Client: The target is a bacterial Fido domain-containing protein: MRYLNFAELLAINWQIAAMRQMPYGILTRSAVEEALARPQTRIDDYEPFASVFEKAAVLLDSLMKSRPFLSGNILTALLAADVMLRLNGVCLKTQEEDLEQLQSISLLQMTIPQIADWLQMRSDAQTANSL

My starting design is an 87-residue minibinder: MSEHKYSIEIGAPSIEEINRFLEELKDFIKSEMPDVDVEFSEPTPFTSPSGNEFFMSEMTIRSKNDPDPGRKVKEILNSKYPPHPRR

Folding the sequences together gives this model.
Amino acid sequence: MRYLNFAELLAINWQIAAMRQMPYGILTRSAVEEALARPQTRIDDYEPFASVFEKAAVLLDSLMKSRPFLSGNILTALLAADVMLRLNGVCLKTQEEDLEQLQSISLLQMTIPQIADWLQMRSDAQTANSL
Amino acid sequence: MSEHKYSIEIGAPSIEEINRFLEELKDFIKSEMPDVDVEFSEPTPFTSPSGNEFFMSEMTIRSKNDPDPGRKVKEILNSKYPPHPRR
């Protein structure tokens, strides 16, 4: 299992800010660090987020809810989850309509398993491997 | 309880841009929160995983009267840089 590090997450948000010609800022450093750590959580031998989709979902959820960046938090959360899935051999395919669904996910307070299912339904690599 | 603080990290792709942004942000925060002190560190280079260089500074807001100055700072910055202009 490969995880995003601090520099990789900053680079994602920085690229989004640069593309939109907006300033770059970290409003809550501890929230960034916590979002990066939560997918790796272990309690003895127990992993509360065991699947790659649950790990990506908790990363996405943490970033969307804590909003640690000055700008681009929703898109950063999606791209961070996408990169984490790609690092682990999963291809996430999203459409522009999915960005509106992400806002609804945040507003509806979806659970981590529900977000994981949302990500899995839009992923090809694990489905493609079954062929 | 002498002083409460909140820190943010600010970045930009050039020294000119980060100095301009820090100055603008400091002025904005002080206009909205006149009782706080705002300081920032000297910008330092930070290299992205793709090899692009940018500069980072830590801006610290200190308040004697507000036990959680970060809540108001986030509110005024969200107003200045809204995450989504509609919907």

Where do they meet?

Consultant: The site centers on the target's Tyr24–Ile26 strand, the flanking Met22, Pro23 and Leu27, and the Arg67–Gly72 loop, with Trp14, Arg29 and Gln103 around them. The binder pairs its first strand with the target's and rests its second helix alongside. Nothing here is measured: structures and outcomes alike are computed.

Client: What does Y6L+H84S do?

Consultant: It is predicted to bind more weakly. The binder's Tyr6 lies against target Leu27 and hydrogen-bonds to its backbone, while loop residue His84 touches target Gln103. The variant has no reliable pose, and neither replacement can be singled out.

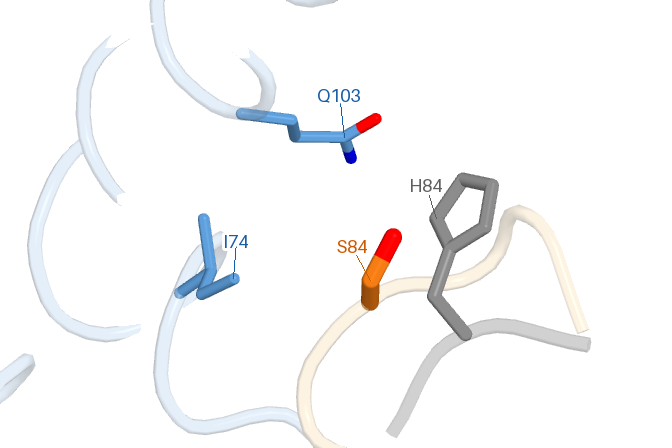
H84S near target Ile74 and Gln103, with the old side chain gray, the new one orange and target residues blue. Here and below, any dashes link polar atoms that lie close in one sampled model; some don't hold up in repeat predictions, and the text doesn't count them.

Client: And P13V+F54H?

Consultant: That is predicted to be strongly deleterious, with no dependable placement. In the binder's loops, Phe54 rests on target Trp14 and Pro13 grazes it. A more polar ring or a looser loop could be responsible.

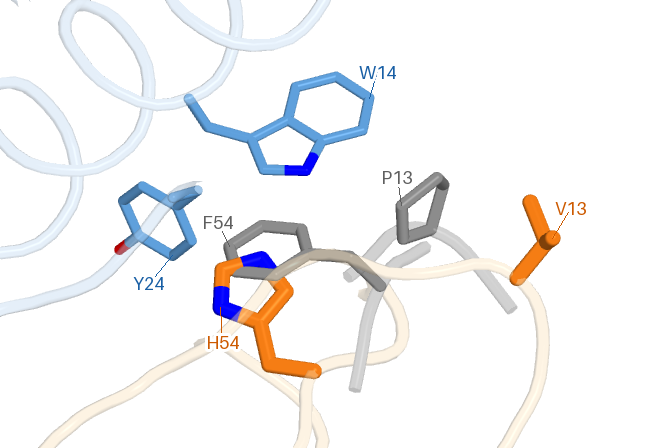
F54H and P13V with target Trp14 and Tyr24.

Client: What about P13H+Y81L?

Consultant: It is predicted to bind far worse. Tyr81, on the binder's second helix, covers target Met22, Pro23 and Leu70. Leucine may cover that nonpolar patch less well, but the pose is uncertain and Pro13 changes too.

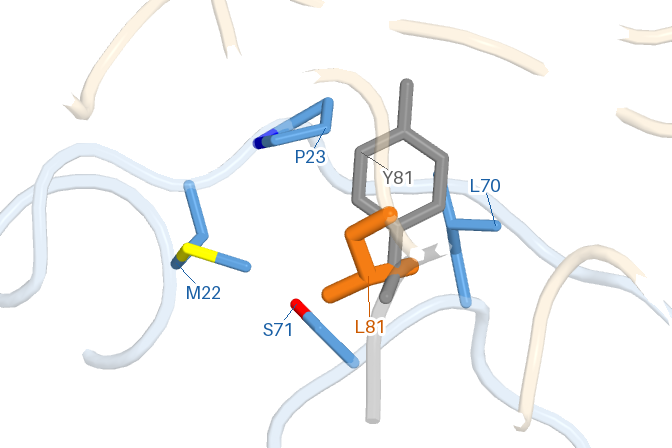
Y81L with target Met22, Pro23, Leu70 and Ser71.

Client: F54Y on its own?

Consultant: It is predicted to be neutral. Tyrosine meets target Trp14 as phenylalanine does, so the hydroxyl seems to add little. The starting design remains the baseline.

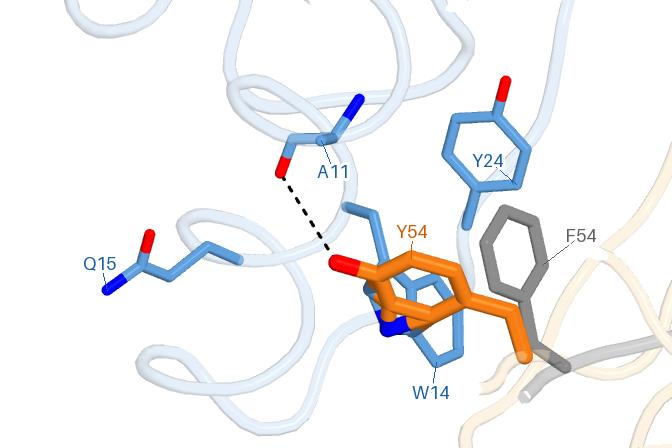
F54Y with target Ala11, Trp14, Gln15 and Tyr24.

Client: How does G11V fare?

Consultant: It is predicted to bind worse, without a settled pose. The binder's Gly11 makes a backbone hydrogen bond with target Tyr24, and a side chain may obstruct that close strand pairing.

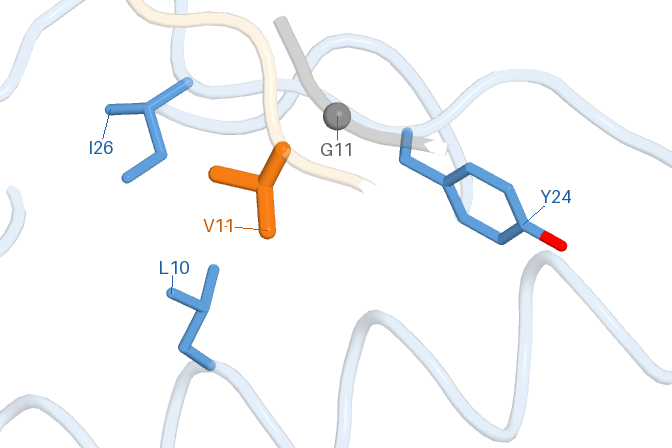
G11V with target Leu10, Tyr24 and Ile26.

Client: And F54R?

Consultant: The replacement is predicted to be deleterious, and the binder has no clear placement. A flexible, charged side chain probably suits target Trp14 less well than a largely nonpolar ring.

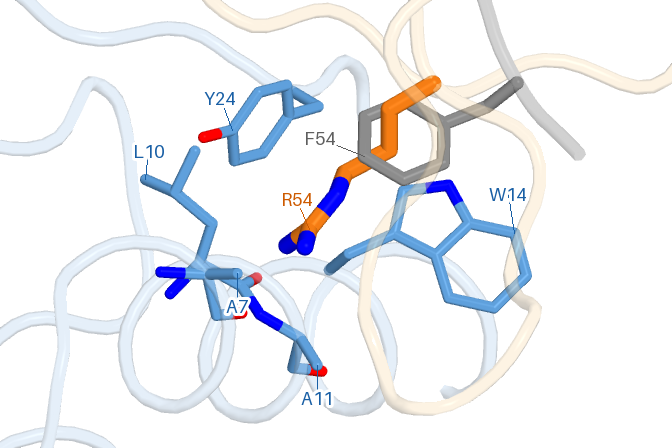
F54R laid onto the earlier design's pose, with target Ala7, Leu10, Ala11, Trp14 and Tyr24.

Client: What of F54Y+Y81Q?

Consultant: This variant is predicted to bind more weakly, again without a trustworthy pose. Since F54Y alone is neutral, Y81Q is the likely cause: a polar amide is a poor substitute for a ring over target Met22, Pro23 and Leu70.

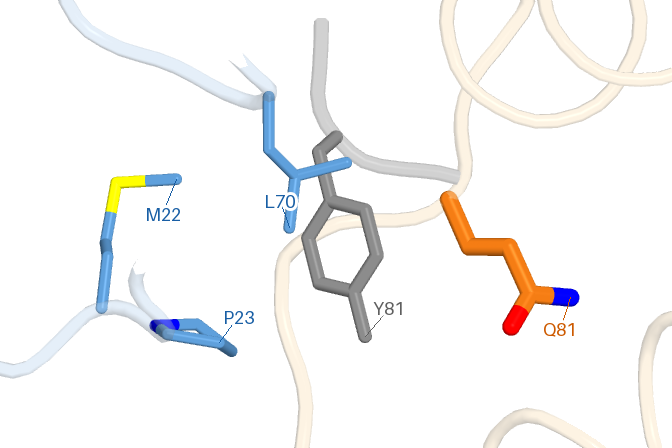
Y81Q laid onto the earlier design's pose, with target Met22, Pro23 and Leu70.

Client: What does E9Y do?

Consultant: It is predicted to bind about as well. Binder Glu9 forms a salt bridge with target Arg29. Tyrosine gives that up but still lies against Arg29 and Ile26 and keeps the backbone bond to Ile26, so the charge appears dispensable.

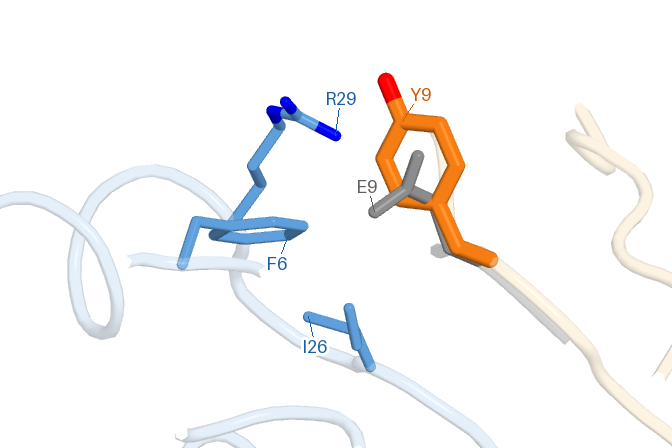
E9Y with target Phe6, Ile26 and Arg29.

Client: And M56Y?

Consultant: That is predicted to bind much more weakly. Met56, on the binder's third strand, sits against target Tyr24. A rigid ring may not fit where methionine can bend, though no credible pose shows this.

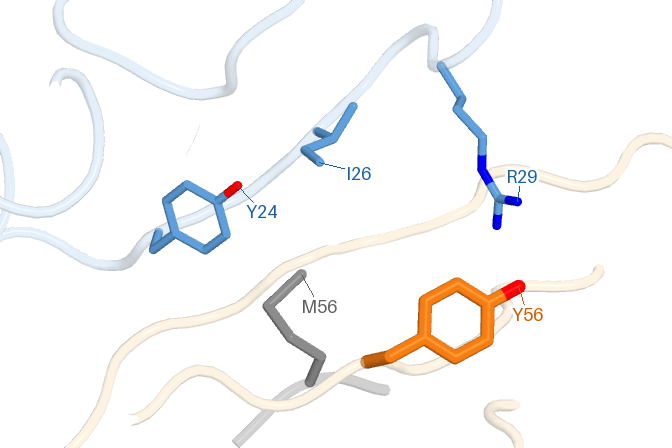
M56Y laid onto the earlier design's pose, with target Tyr24, Ile26 and Arg29.

Client: How about F54P+H84E?

Consultant: The pair is predicted to be beneficial and becomes the baseline. Pro54 keeps contact with target Trp14 and adds Tyr24, which now meets binder Pro13 instead of Met56. Glu84 trades histidine's contact with target Gln103 for a salt bridge to Arg20 and a contact with Gly72. Either replacement, or both, could explain the gain.

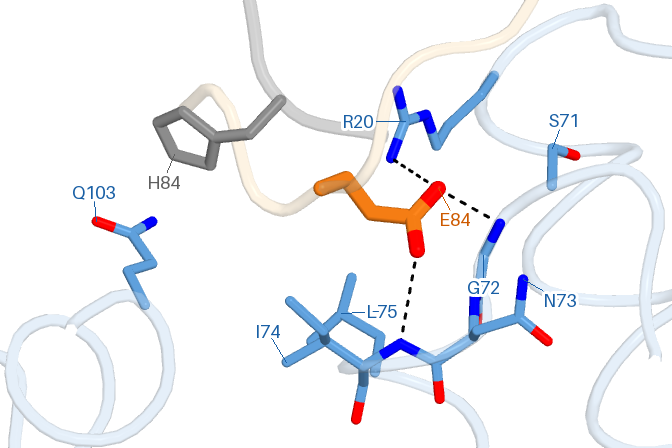
H84E with target Arg20, Ser71 to Leu75, and Gln103.

Client: What does N78H do on that baseline?

Consultant: It is predicted to bind more tightly and is carried forward. Asn78, on the binder's second helix, only brushes target Leu27 and Arg67. Histidine packs against both and hydrogen-bonds to the Arg67 backbone, while binder Leu77 also reaches Leu27. The ring seems to supply both surface and a polar partner.

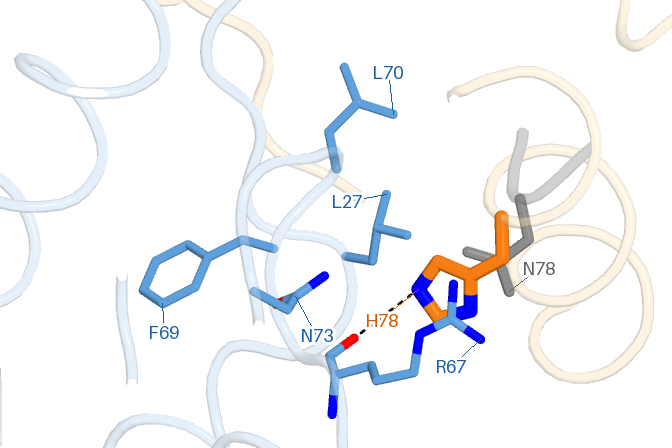
N78H with target Leu27, Arg67, Phe69, Leu70 and Asn73.

Client: And I8K+R86K?

Consultant: It is predicted to bind far worse, with no reliable pose. Binder Ile8 rests on target Leu27, whereas Arg86 scarcely reaches Gln103. A charge beside Leu27 is the likelier problem, though neither replacement is isolated.

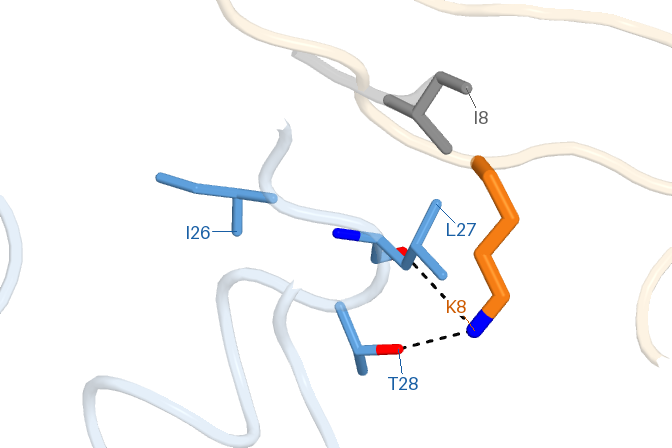
I8K with target Ile26, Leu27 and Thr28.

Client: What about G11S?

Consultant: It is predicted to be strongly deleterious, and the pose is unresolved. As with valine, this suggests that pairing with target Tyr24 needs glycine's lack of a side chain or its backbone freedom. The contacts do not explain why the smaller serine costs so much.

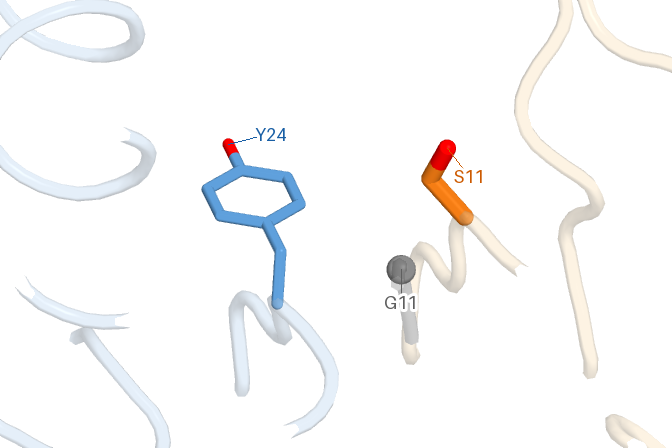
G11S with target Tyr24.

Client: And Y81P?

Consultant: The variant is predicted to bind much more weakly, with no convincing placement. Proline removes the aromatic cover from target Met22 and Leu70 and may also distort the binder's helix.

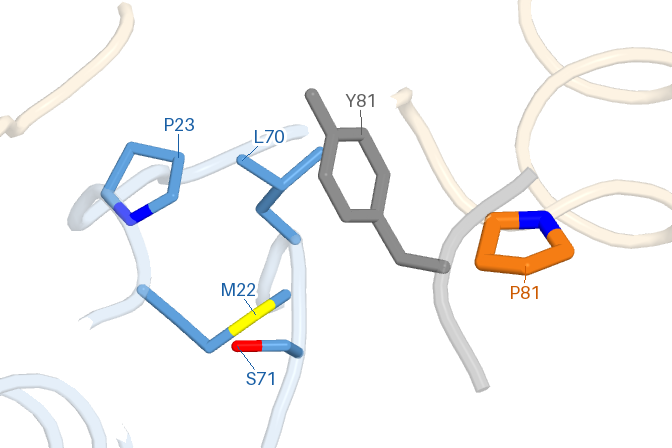
Y81P laid onto the earlier design's pose, with target Met22, Pro23, Leu70 and Ser71.

Client: What happens with Y6W+P85E?

Consultant: It is predicted to bind worse. Binder Tyr6 hydrogen-bonds to target Thr28 and the Leu27 backbone, whereas tryptophan only skims Leu27. Glu85 lacks proline's contact with target Gln103. Binder Lys74 picks up Leu27 and Thr28, but Glu9 loses its bonds to Ile26 and Arg29. The strand pairing seems to loosen, though either replacement could contribute.

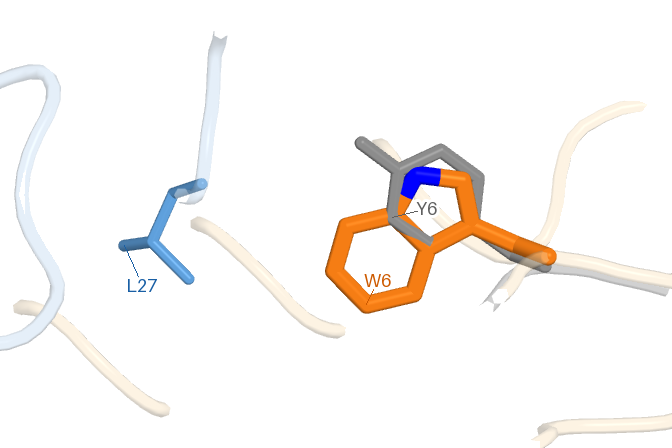
Y6W with target Leu27, the old binder laid onto the new pose.

Client: P85G alone?

Consultant: That is predicted to be neutral, so the baseline stands. Glycine keeps little of the contact with target Gln103, while binder Glu84 gains a hydrogen bond to the target's Gly72 backbone. The Gln103 contact appears minor.

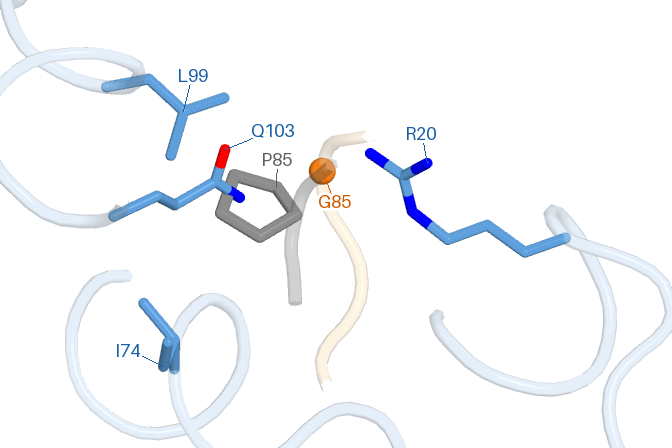
P85G with target Arg20, Ile74, Leu99 and Gln103.

Client: How does L77F fare?

Consultant: It is predicted to bind far worse. Phenylalanine touches target Leu27 and Leu70, just as leucine does, but binder His78 loses Leu27, while Phe21 gains target Met22 and Tyr81 gains Ser71. The ring may crowd the helix, although these shifts hardly explain so large a drop.

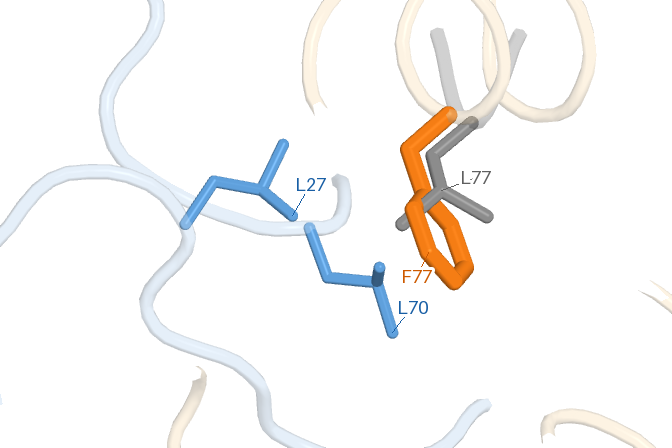
L77F with target Leu27 and Leu70.

Client: And P82D?

Consultant: It is predicted to bind better and joins the baseline. Binder Pro82, just past the second helix, has no consistent target contact. Aspartate forms a salt bridge with target Arg67, bonds to it through its own backbone, hydrogen-bonds to Asn73 and the Gly72 backbone, and touches Ser71. The pose shifts, and binder His78 adds a bond to the target's Phe69 backbone. A short acid seems well matched to this loop's positive charge and hydrogen-bond donors.

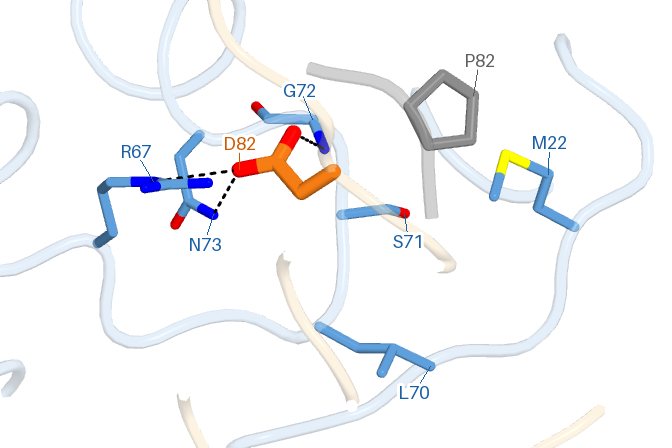
P82D with target Met22, Arg67 and Leu70 to Asn73.

Client: What about P85D?

Consultant: It is predicted to be neutral and is not kept. Pro85 now only grazes target Gln103. Aspartate makes a salt bridge with target Arg67 and a hydrogen bond to the Ile74 backbone, but perhaps adds little because binder Asp82 already pairs with that arginine.

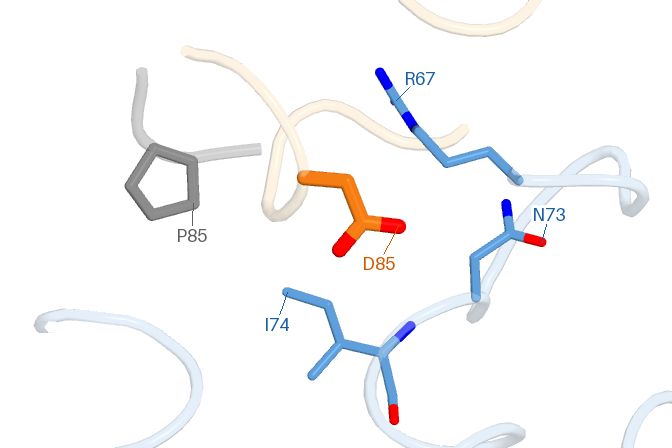
P85D with target Arg67, Asn73 and Ile74, the old binder laid onto the new pose.

Client: Which design is best overall?

Consultant: The one carrying F54P+H84E+N78H+P82D, which has a confidently modelled interface and is predicted to bind far better than the start: MSEHKYSIEIGAPSIEEINRFLEELKDFIKSEMPDVDVEFSEPTPFTSPSGNEPFMSEMTIRSKNDPDPGRKVKEILHSKYDPEPRR

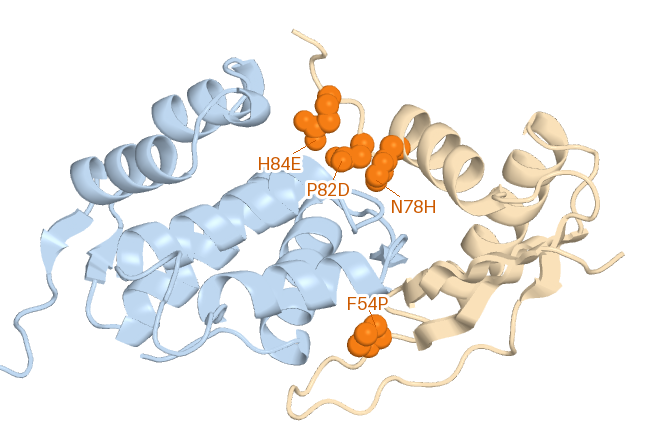
The final complex, target pale blue and binder pale orange, with side chains that differ from the start as orange spheres.

Client: So what does this target want from a binder?

Consultant: The predictions favor a strand paired with target Tyr24 and Ile26, with glycine at binder position 11 and some freedom of side chain at 9. They favor nonpolar cover for target Leu27, Leu70 and Met22, supplied by binder Leu77 and Tyr81 and probably helped by Tyr6 and Ile8. Against the target's Arg67–Asn73 stretch, they favor histidine at 78 and aspartate at 82, both reaching the target's backbone. Target Trp14 accepts an aromatic ring at 54, or proline, which is seen only together with Glu84.

They argue against a side chain at 11, tyrosine at 56, phenylalanine at 77, arginine at 54 and losing the ring at 81. Extra contacts, as at 85, do not by themselves bring tighter predicted binding.